# Side-chain swaps in a nanobody modelled against a PIG-L family deacetylase

Target, a PIG-L family deacetylase from Bacteroidota: MEHEGSTGFHSMFDGRSVEVVDHVRNILRSSNEVEVLVGTDSHNHSRHTVYCTAIVLRFKKNGAQVIYRRERAPKVTDLWTRLWGEVERSLNVALLLRGTGEIPVRRIDMDLNSDARFGSHKLHAAAVGYIRSHGYEPHTKPDLLIATWAANLLCNGGVRMHEAPTPLSGTGAT

Starting nanobody, numbered sequentially along the chain: DVQLVESGGGLVQPGGSLRLSCAASESLASIDAMAWYRQGPGEQRELVAVIRNERLSFYADSVKGRFTISRDNAKNMVYLLMSNLRPEDTAVYYCNRYRGGPWGQGTQVTVSS

Modelled complex:
Amino acid sequence: MEHEGSTGFHSMFDGRSVEVVDHVRNILRSSNEVEVLVGTDSHNHSRHTVYCTAIVLRFKKNGAQVIYRRERAPKVTDLWTRLWGEVERSLNVALLLRGTGEIPVRRIDMDLNSDARFGSHKLHAAAVGYIRSHGYEPHTKPDLLIATWAANLLCNGGVRMHEAPTPLSGTGAT
Amino acid sequence: DVQLVESGGGLVQPGGSLRLSCAASESLASIDAMAWYRQGPGEQRELVAVIRNERLSFYADSVKGRFTISRDNAKNMVYLLMSNLRPEDTAVYYCNRYRGGPWGQGTQVTVSS
Repeated sequence: MEHEGSTGFHSMFDGRSVEVVDHVRNILRSSNEVEVLVGTDSHNHSRHTVYCTAIVLRFKKNGAQVIYRRERAPKVTDLWTRLWGEVERSLNVALLLRGTGEIPVRRIDMDLNSDARFGSHKLHAAAVGYIRSHGYEPHTKPDLLIATWAANLLCNGGVRMHEAPTPLSGTGAT
Repeated sequence: DVQLVESGGGLVQPGGSLRLSCAASESLASIDAMAWYRQGPGEQRELVAVIRNERLSFYADSVKGRFTISRDNAKNMVYLLMSNLRPEDTAVYYCNRYRGGPWGQGTQVTVSS
């Protein structure tokens, strides 16, 4: 049952399914100075949560490839649980790449802020320590979070915030 | 409802440069991600570049290092700066919302010696 965690990945630009380890390995062999970044974002729908994990292959100059996986999960209403779910998914993909692929992931981007004025600050120290303990470079706000922003685009494509469940459904239930 | 008009195409020699423009009829600030696509002779339309906000951009492997997408929300413009053009870049270029439609007329880019 090797590589069970390697299914469900797609190339952003043509939408084709890819075998993620082989795909990334081939790019690294054919290109110089490629940075591998991982990040996850999530979006709640009426009955489920969508997580999108992006692998960004950033070339030395201005260019990148993006491979992603979208996962549907039972709805997660607790913000902290959902944000931790993003951290875990990013780590799991980075571990897959390192373990199975022998691919060095440079950093994991996380949409968390150390500033106490933001709700995510309480999770920040735990997430940073957790990612660092696995040998990855954690990046958080206000740094440029390239992989998390790629994941957000792929997670929220075509869904606007005010297209969430109709606010009036609670009054009219029927 | 957003009308998008592409311009700036033309005939150019290999190694040359062009800047494509995309004018929007409504404010781009309300549009999360904009993209350039292209369709070569007898080919399917393919995604070339995506820009989210004014800062986050991604490119197809075939154009990496040669093309730059940008947007100017104040002018309601999206741009594609193409440099070191190759014959295989010959196509009709379209701008649109990422994963959007309908399509405009596009602008023809022809790279020929």

All structures and binding outcomes described here were computed, and none was measured.

## 1. Binder positions 56 and 57

The first round put phenylalanine in place of Leu56 and glycine in place of Ser57, both in CDR2. The starting design had no reliable placement from which to read contacts. The variant came out ahead in the prediction and became the parent, the design on which further swaps were made. Phe56 lay against target Arg58, Leu144 and Ile146, while Gly57 grazed target Gly63 and Ala64. The ring plausibly suited this largely nonpolar patch, although neither swap was tested alone.

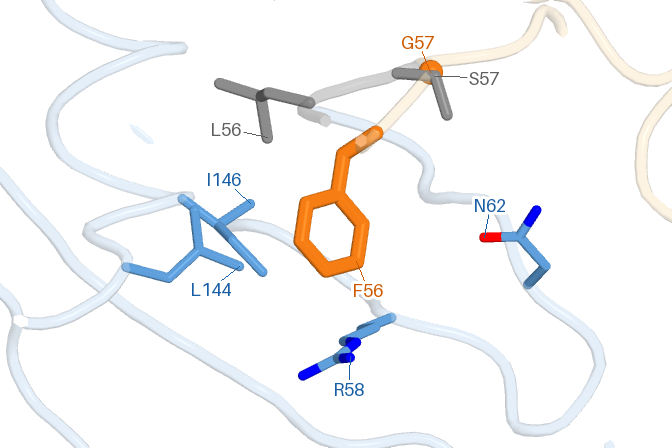
Phenylalanine in place of Leu56 and glycine in place of Ser57 near target Arg58, Leu144 and Ile146, with old side chains gray, new ones orange and target residues blue. These views use one predicted model apiece and draw its polar contacts as dashes; some don't hold up in repeat predictions, and the text doesn't count them.

## 2. Binder position 52

Serine was tried in place of CDR2 Arg52, which had touched target Trp149 and Leu153 and hydrogen-bonded to Asn152 and the Trp149 backbone. The prediction put this variant ahead, and it was carried forward. Ser52 retained only the Trp149 contact, but the binder shifted, bringing its Ala33 onto target Trp149 and its Glu54 onto target Leu144. Removing a long side chain may have allowed a closer fit that outweighed the lost bonds.

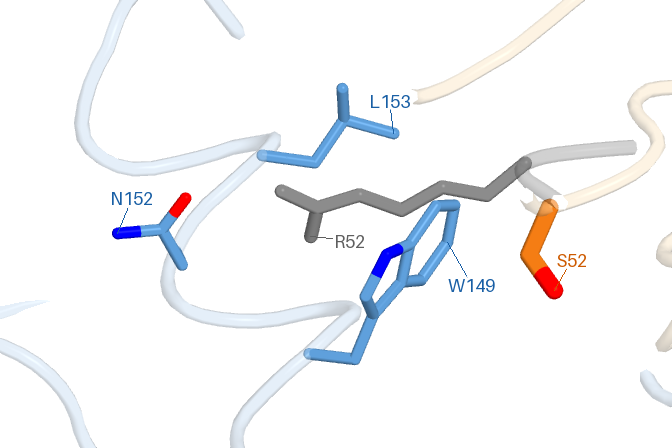
Serine in place of Arg52, with target Trp149, Asn152 and Leu153.

## 3. Binder positions 98 and 99

CDR3 received lysine in place of Tyr98 and methionine in place of Arg99. The tyrosine had rested on target Met12, Leu153 and Met161, and the arginine on target Gly157 and Met161. The pair came out far behind in the prediction and was dropped. No dependable complex emerged. A charge facing nonpolar residues was one possible cause, but either swap could have been responsible.

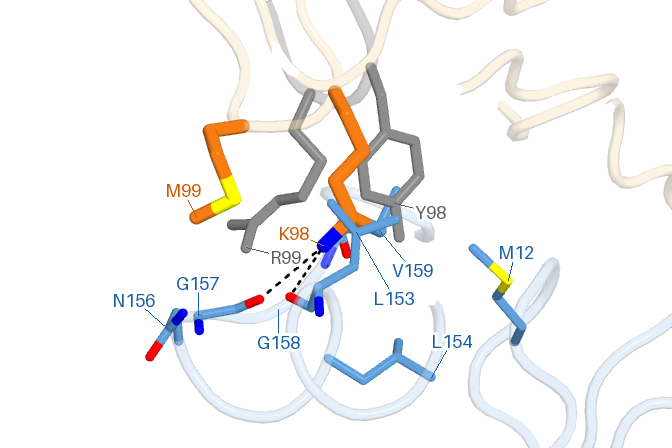
Lysine in place of Tyr98 and methionine in place of Arg99, with target Met12, Leu153 and Gly157.

## 4. Binder positions 59 and 98

This round combined glutamate in place of Tyr59 with histidine in place of Tyr98. Tyr59, in CDR2, had covered target Gly63 and shared a backbone hydrogen bond with Ala64; Tyr98 had met target Met12, Leu153 and Met161. In the prediction the variant fell far behind, so the parent stood. Its position on the target was uncertain. Smaller, more polar side chains may have covered these surfaces poorly, though their effects could not be separated.

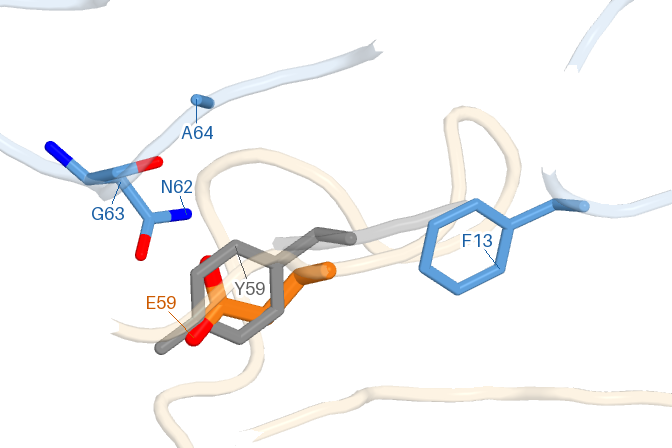
Glutamate in place of Tyr59, overlaid on the parent's pose beside target Asn62, Gly63 and Ala64.

## 5. Binder position 59

Alanine in place of Tyr59 removed the ring that had lain over target Gly63, beside the backbone bond to Ala64. This design came out behind in the prediction and was set aside. Ala59 kept that bond and added a backbone hydrogen bond to target Gln65, but the Gly63 contact vanished, as did the backbone bond between binder Gly57 and target Ala64. The ring had probably helped hold CDR2 along the target strand.

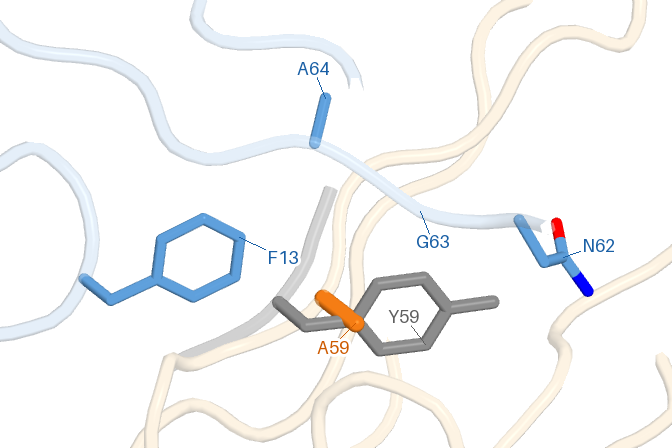
Alanine in place of Tyr59, with target Phe13, Gly63 and Ala64.

## 6. Binder position 59

Tryptophan in place of Tyr59 enlarged the ring at the same contact with target Gly63 and Ala64. The prediction left it behind the parent, which was retained. Trp59 preserved both interactions and reached target Asn62, while the binder moved and its Asp61 met target Gln65. The added contacts did not explain the decline; the bulkier ring may have forced a less favorable seating.

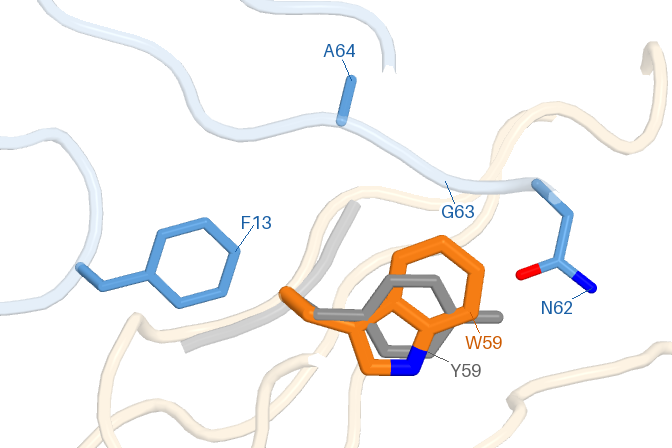
Tryptophan in place of Tyr59, with target Asn62, Gly63 and Ala64.

## 7. Binder position 99

Serine was introduced in place of Arg99, which had leaned on target Gly157 and Met161. The swap came out behind in the prediction and was not kept. Ser99 made a backbone hydrogen bond to target Arg160, but the pose changed and binder Glu54 left target Leu144. Arginine may have helped orient the binder as a whole.

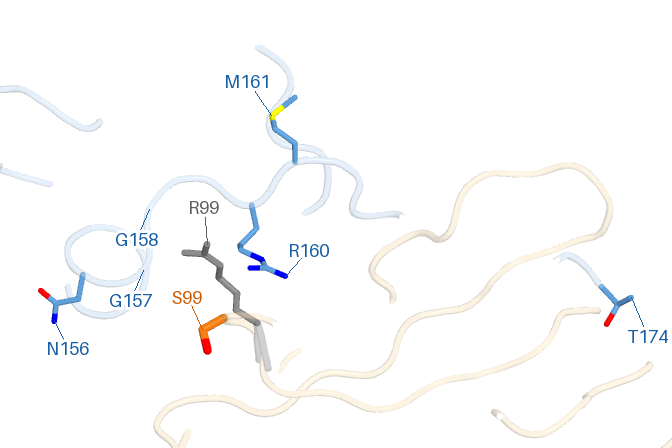
Serine in place of Arg99, with target Gly157, Arg160 and Met161.

## 8. Binder positions 34 and 58

Leucine in place of Met34 accompanied alanine in place of Phe58. Met34, in CDR1, had made no persistent contact, whereas Phe58, in CDR2, had touched target Phe13, Ala64, Val66, Ile146 and Trp149. Together the swaps came out ahead in the prediction, giving a new parent.

Leu34 also lacked a lasting contact, and Ala58 kept only target Phe13 and Ala64. As the binder resettled, its Asp32 formed a backbone hydrogen bond to target Trp149, its Val50 met the same residue, and its Phe56 reached target Val56. Binder Ala33 lost target Trp149, and binder Lys64 lost a hydrogen bond to target Ser31. Removing the ring may have made room for this arrangement, but a contribution from Leu34 could not be excluded.

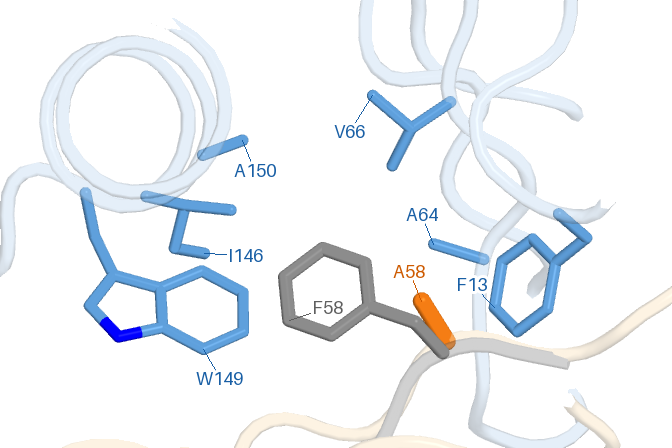
Alanine in place of Phe58, with target Phe13, Ala64, Val66, Ile146 and Trp149.

## 9. Binder positions 51 and 56

The swaps were glycine in place of Ile51, which had only brushed target Trp149, and tyrosine in place of Phe56, which had nestled among target Val56, Arg58, Ala64, Ile146 and Trp149. The prediction placed the combination far behind, and it was discarded. Gly51 still skimmed Trp149. Tyr56 kept target Ile146 and Trp149 and touched Leu144 but left the strand residues, and binder Asp32 lost its bond to Trp149. The hydroxyl may have fitted poorly, or glycine may have loosened CDR2.

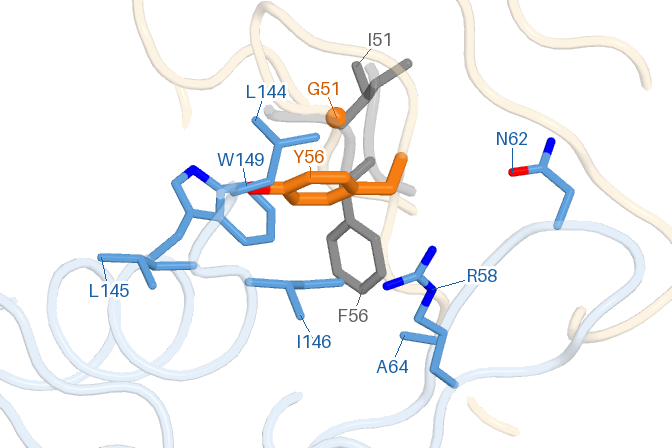
Glycine in place of Ile51 and tyrosine in place of Phe56, with target Arg58, Leu144, Ile146 and Trp149.

## 10. Binder position 98

Phenylalanine in place of Tyr98 removed the hydroxyl from a ring that had sat on target Met12 and Leu153. The two designs came out about level in the prediction, and the parent stayed. Phe98 held the same contacts, and binder Val50 also reached target Met12. The hydroxyl appeared dispensable.

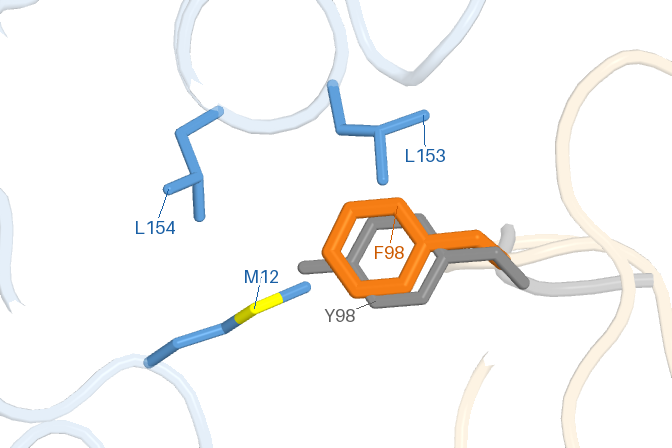
Phenylalanine in place of Tyr98, with target Met12, Leu153 and Leu154.

## 11. Binder position 99

Isoleucine went in place of Arg99, by then only lightly in contact with target Leu153 and Gly157. The variant finished far behind in the prediction and was abandoned. It could not be placed reliably on the target. Such faint contacts did not account for the drop, which suggested a role for arginine's charge or its influence on CDR3 shape.

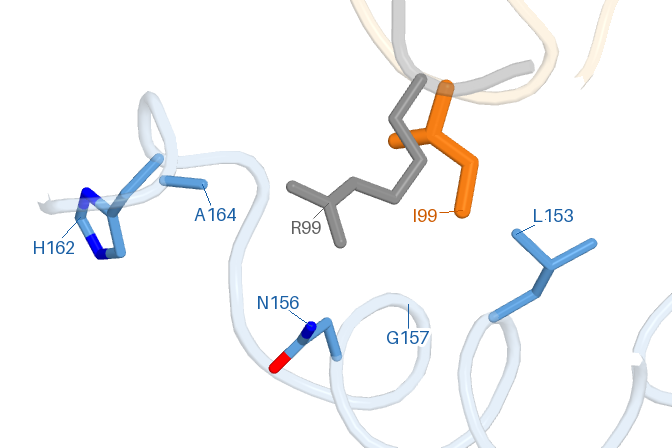
Isoleucine in place of Arg99, overlaid on the parent's pose beside target Leu153, Asn156 and Gly157.

## 12. Binder position 57

Lysine was tested in place of Gly57, whose backbone had hydrogen-bonded to that of target Ala64. It came out far behind in the prediction, and glycine was retained. The bond survived, but binder Asp32 and Val50 lost their interactions with target Trp149, and binder Phe56 left target Arg58. Glycine may have permitted a backbone shape that seated the surrounding residues.

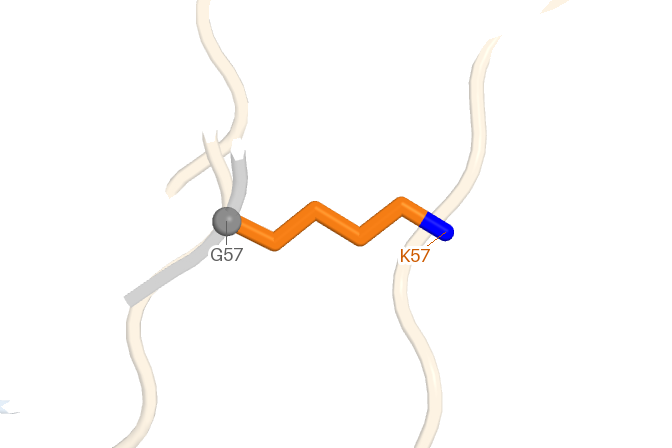
Lysine in place of Gly57, with no target residue near enough to be drawn.

## 13. Binder position 33

Glycine in place of Ala33 removed a CDR1 methyl group that had rested on target Leu153. This change came out ahead in the prediction and entered the parent. Gly33 only grazed Leu153, and binder Val50 lost contact with target Phe13. These losses did not explain the gain, though relief of crowding against the target helix was possible.

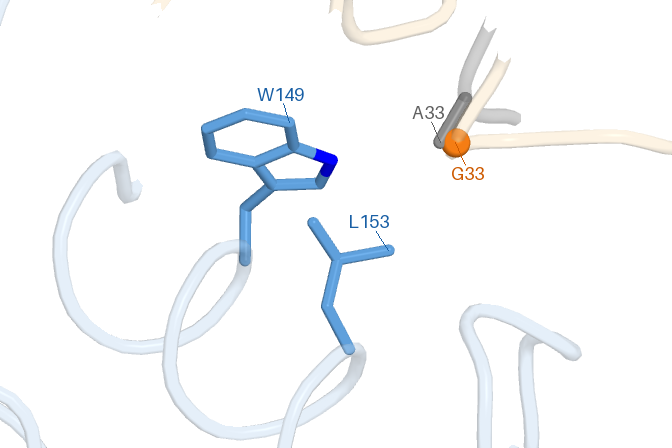
Glycine in place of Ala33, with target Trp149 and Leu153.

## 14. Binder position 98

The new parent was given phenylalanine in place of Tyr98, which had touched target Met12, Leu153 and Gly157. The prediction showed essentially no difference, so tyrosine remained. Phe98 kept Met12 and Leu153 and exchanged Gly157 for target Leu154, again suggesting that the ring mattered more than its hydroxyl.

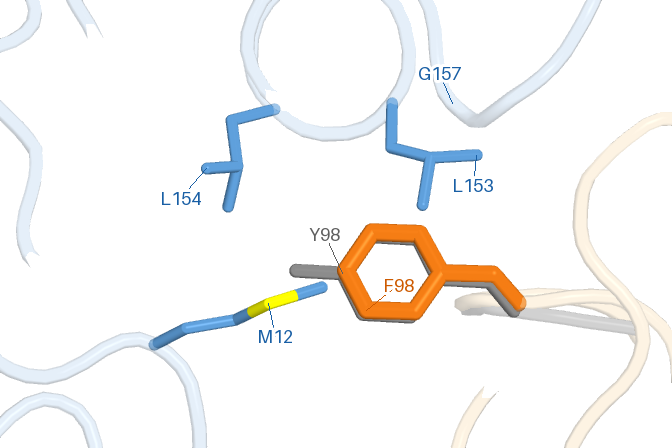
Phenylalanine in place of Tyr98, with target Met12, Leu153, Leu154 and Gly157.

## 15. Binder positions 56 and 59

Lysine in place of Phe56 was paired with phenylalanine in place of Tyr59. Phe56 had occupied the patch formed by target Val56, Arg58, Ala64, Ile146 and Trp149, and Tyr59 had engaged target Gly63 and Ala64. Far behind in the prediction, the variant was not pursued. No trustworthy pose was obtained. A positive charge in a nonpolar site beside target Arg58 seemed the likelier cause, although neither swap was isolated.

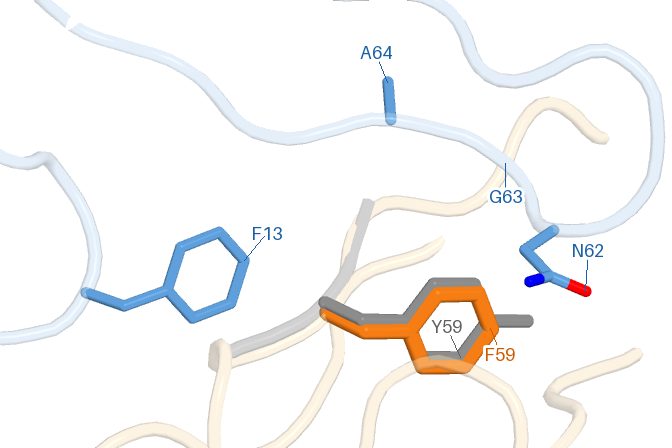
Phenylalanine in place of Tyr59, overlaid on the parent's pose beside target Asn62, Gly63 and Ala64.

## 16. Binder position 98

Arginine in place of Tyr98 put a charge where the ring had met target Met12, Leu153 and Gly157. The design came out far behind in the prediction, leaving the parent unchanged. In a shifted pose, Arg98 formed salt bridges with target Asp41 and Asp111 and touched Asn152, but lay near the like-charged Lys141. Binder Leu47 reached target Val159, and binder Asp32 touched target Trp149 without its former hydrogen bond. The salt bridges apparently could not replace the nonpolar contacts.

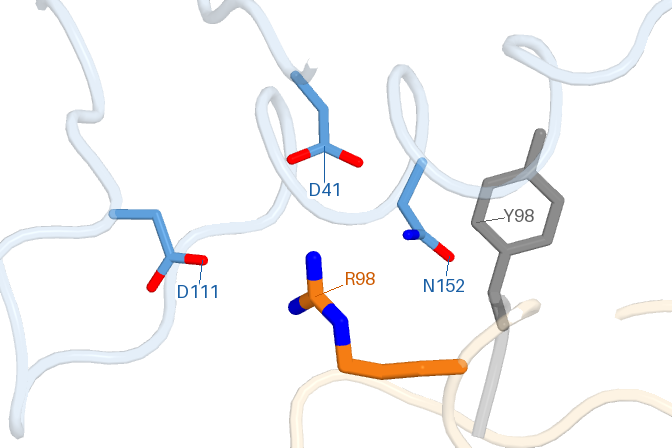
Arginine in place of Tyr98, with target Asp41, Asp111 and Asn152.

## 17. Binder position 99

Tyrosine was examined in place of Arg99, which had made only glancing contact with target Leu153 and Leu154. The prediction put it far behind, and arginine was kept. The binder adopted a different pose, with Tyr99 on target Ile146, part of the patch that binder Phe56 had occupied. The new ring may have encouraged a competing, poorer orientation.

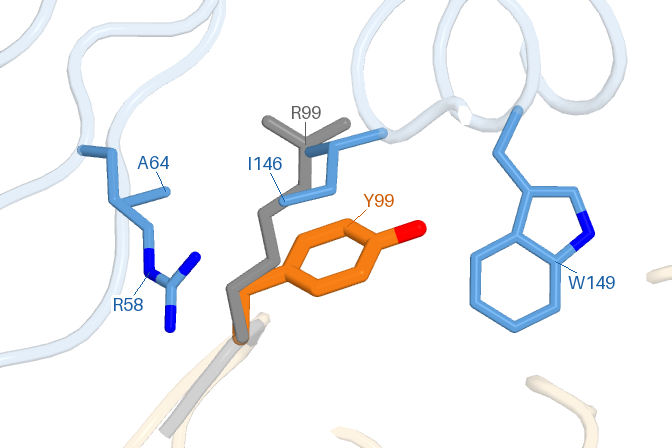
Tyrosine in place of Arg99, with target Arg58, Ala64, Ile146 and Trp149.

## What the predictions favored

The best design, from round 13, came out far ahead of the start in the prediction and had a confidently modelled interface. It carried Gly33, Leu34, Ser52, Phe56, Gly57 and Ala58.

Its sequence was: DVQLVESGGGLVQPGGSLRLSCAASESLASIDGLAWYRQGPGEQRELVAVISNERFGAYADSVKGRFTISRDNAKNMVYLLMSNLRPEDTAVYYCNRYRGGPWGQGTQVTVSS

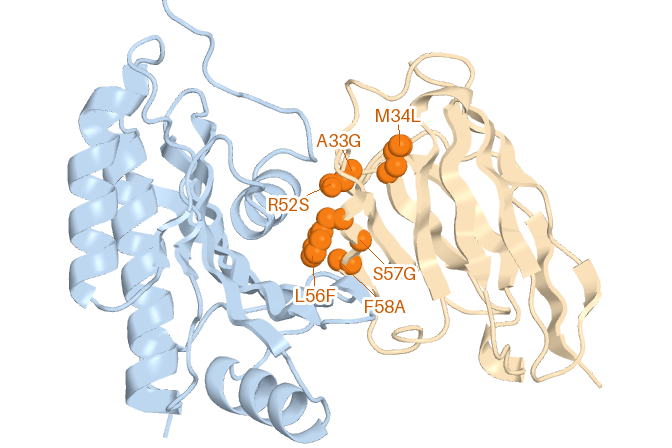
The final complex, with the target pale blue, the binder pale orange and side chains that differ from the start as orange spheres.

The predictions favored aromatic anchors with small residues around them. In CDR2, Phe56 lay between the target's strand residues Val56, Arg58 and Ala64 and its helical Ile146 and Trp149. Binder Gly57 and Tyr59 bonded backbone to backbone with target Ala64, and tyrosine outperformed both alanine and tryptophan at position 59. In CDR3, position 98 suited either tyrosine or phenylalanine against target Met12 and Leu153.

Small side chains were favored at binder positions 33 and 52, and probably 58, near the target helix bearing Trp149 and Leu153. Binder Val50 rested on that helix, and binder Asp32 added a backbone hydrogen bond to target Trp149 and a salt bridge to target Arg160. Binder Leu47, Ala58 and Ala60 covered target Phe13.

The predictions argued against positive charge at binder positions 57 and 98, and probably 56, and against replacing Arg99 despite its sparse contacts. New salt bridges or extra contacts did not pay when they came with a disturbed fit along the target's strand and helix.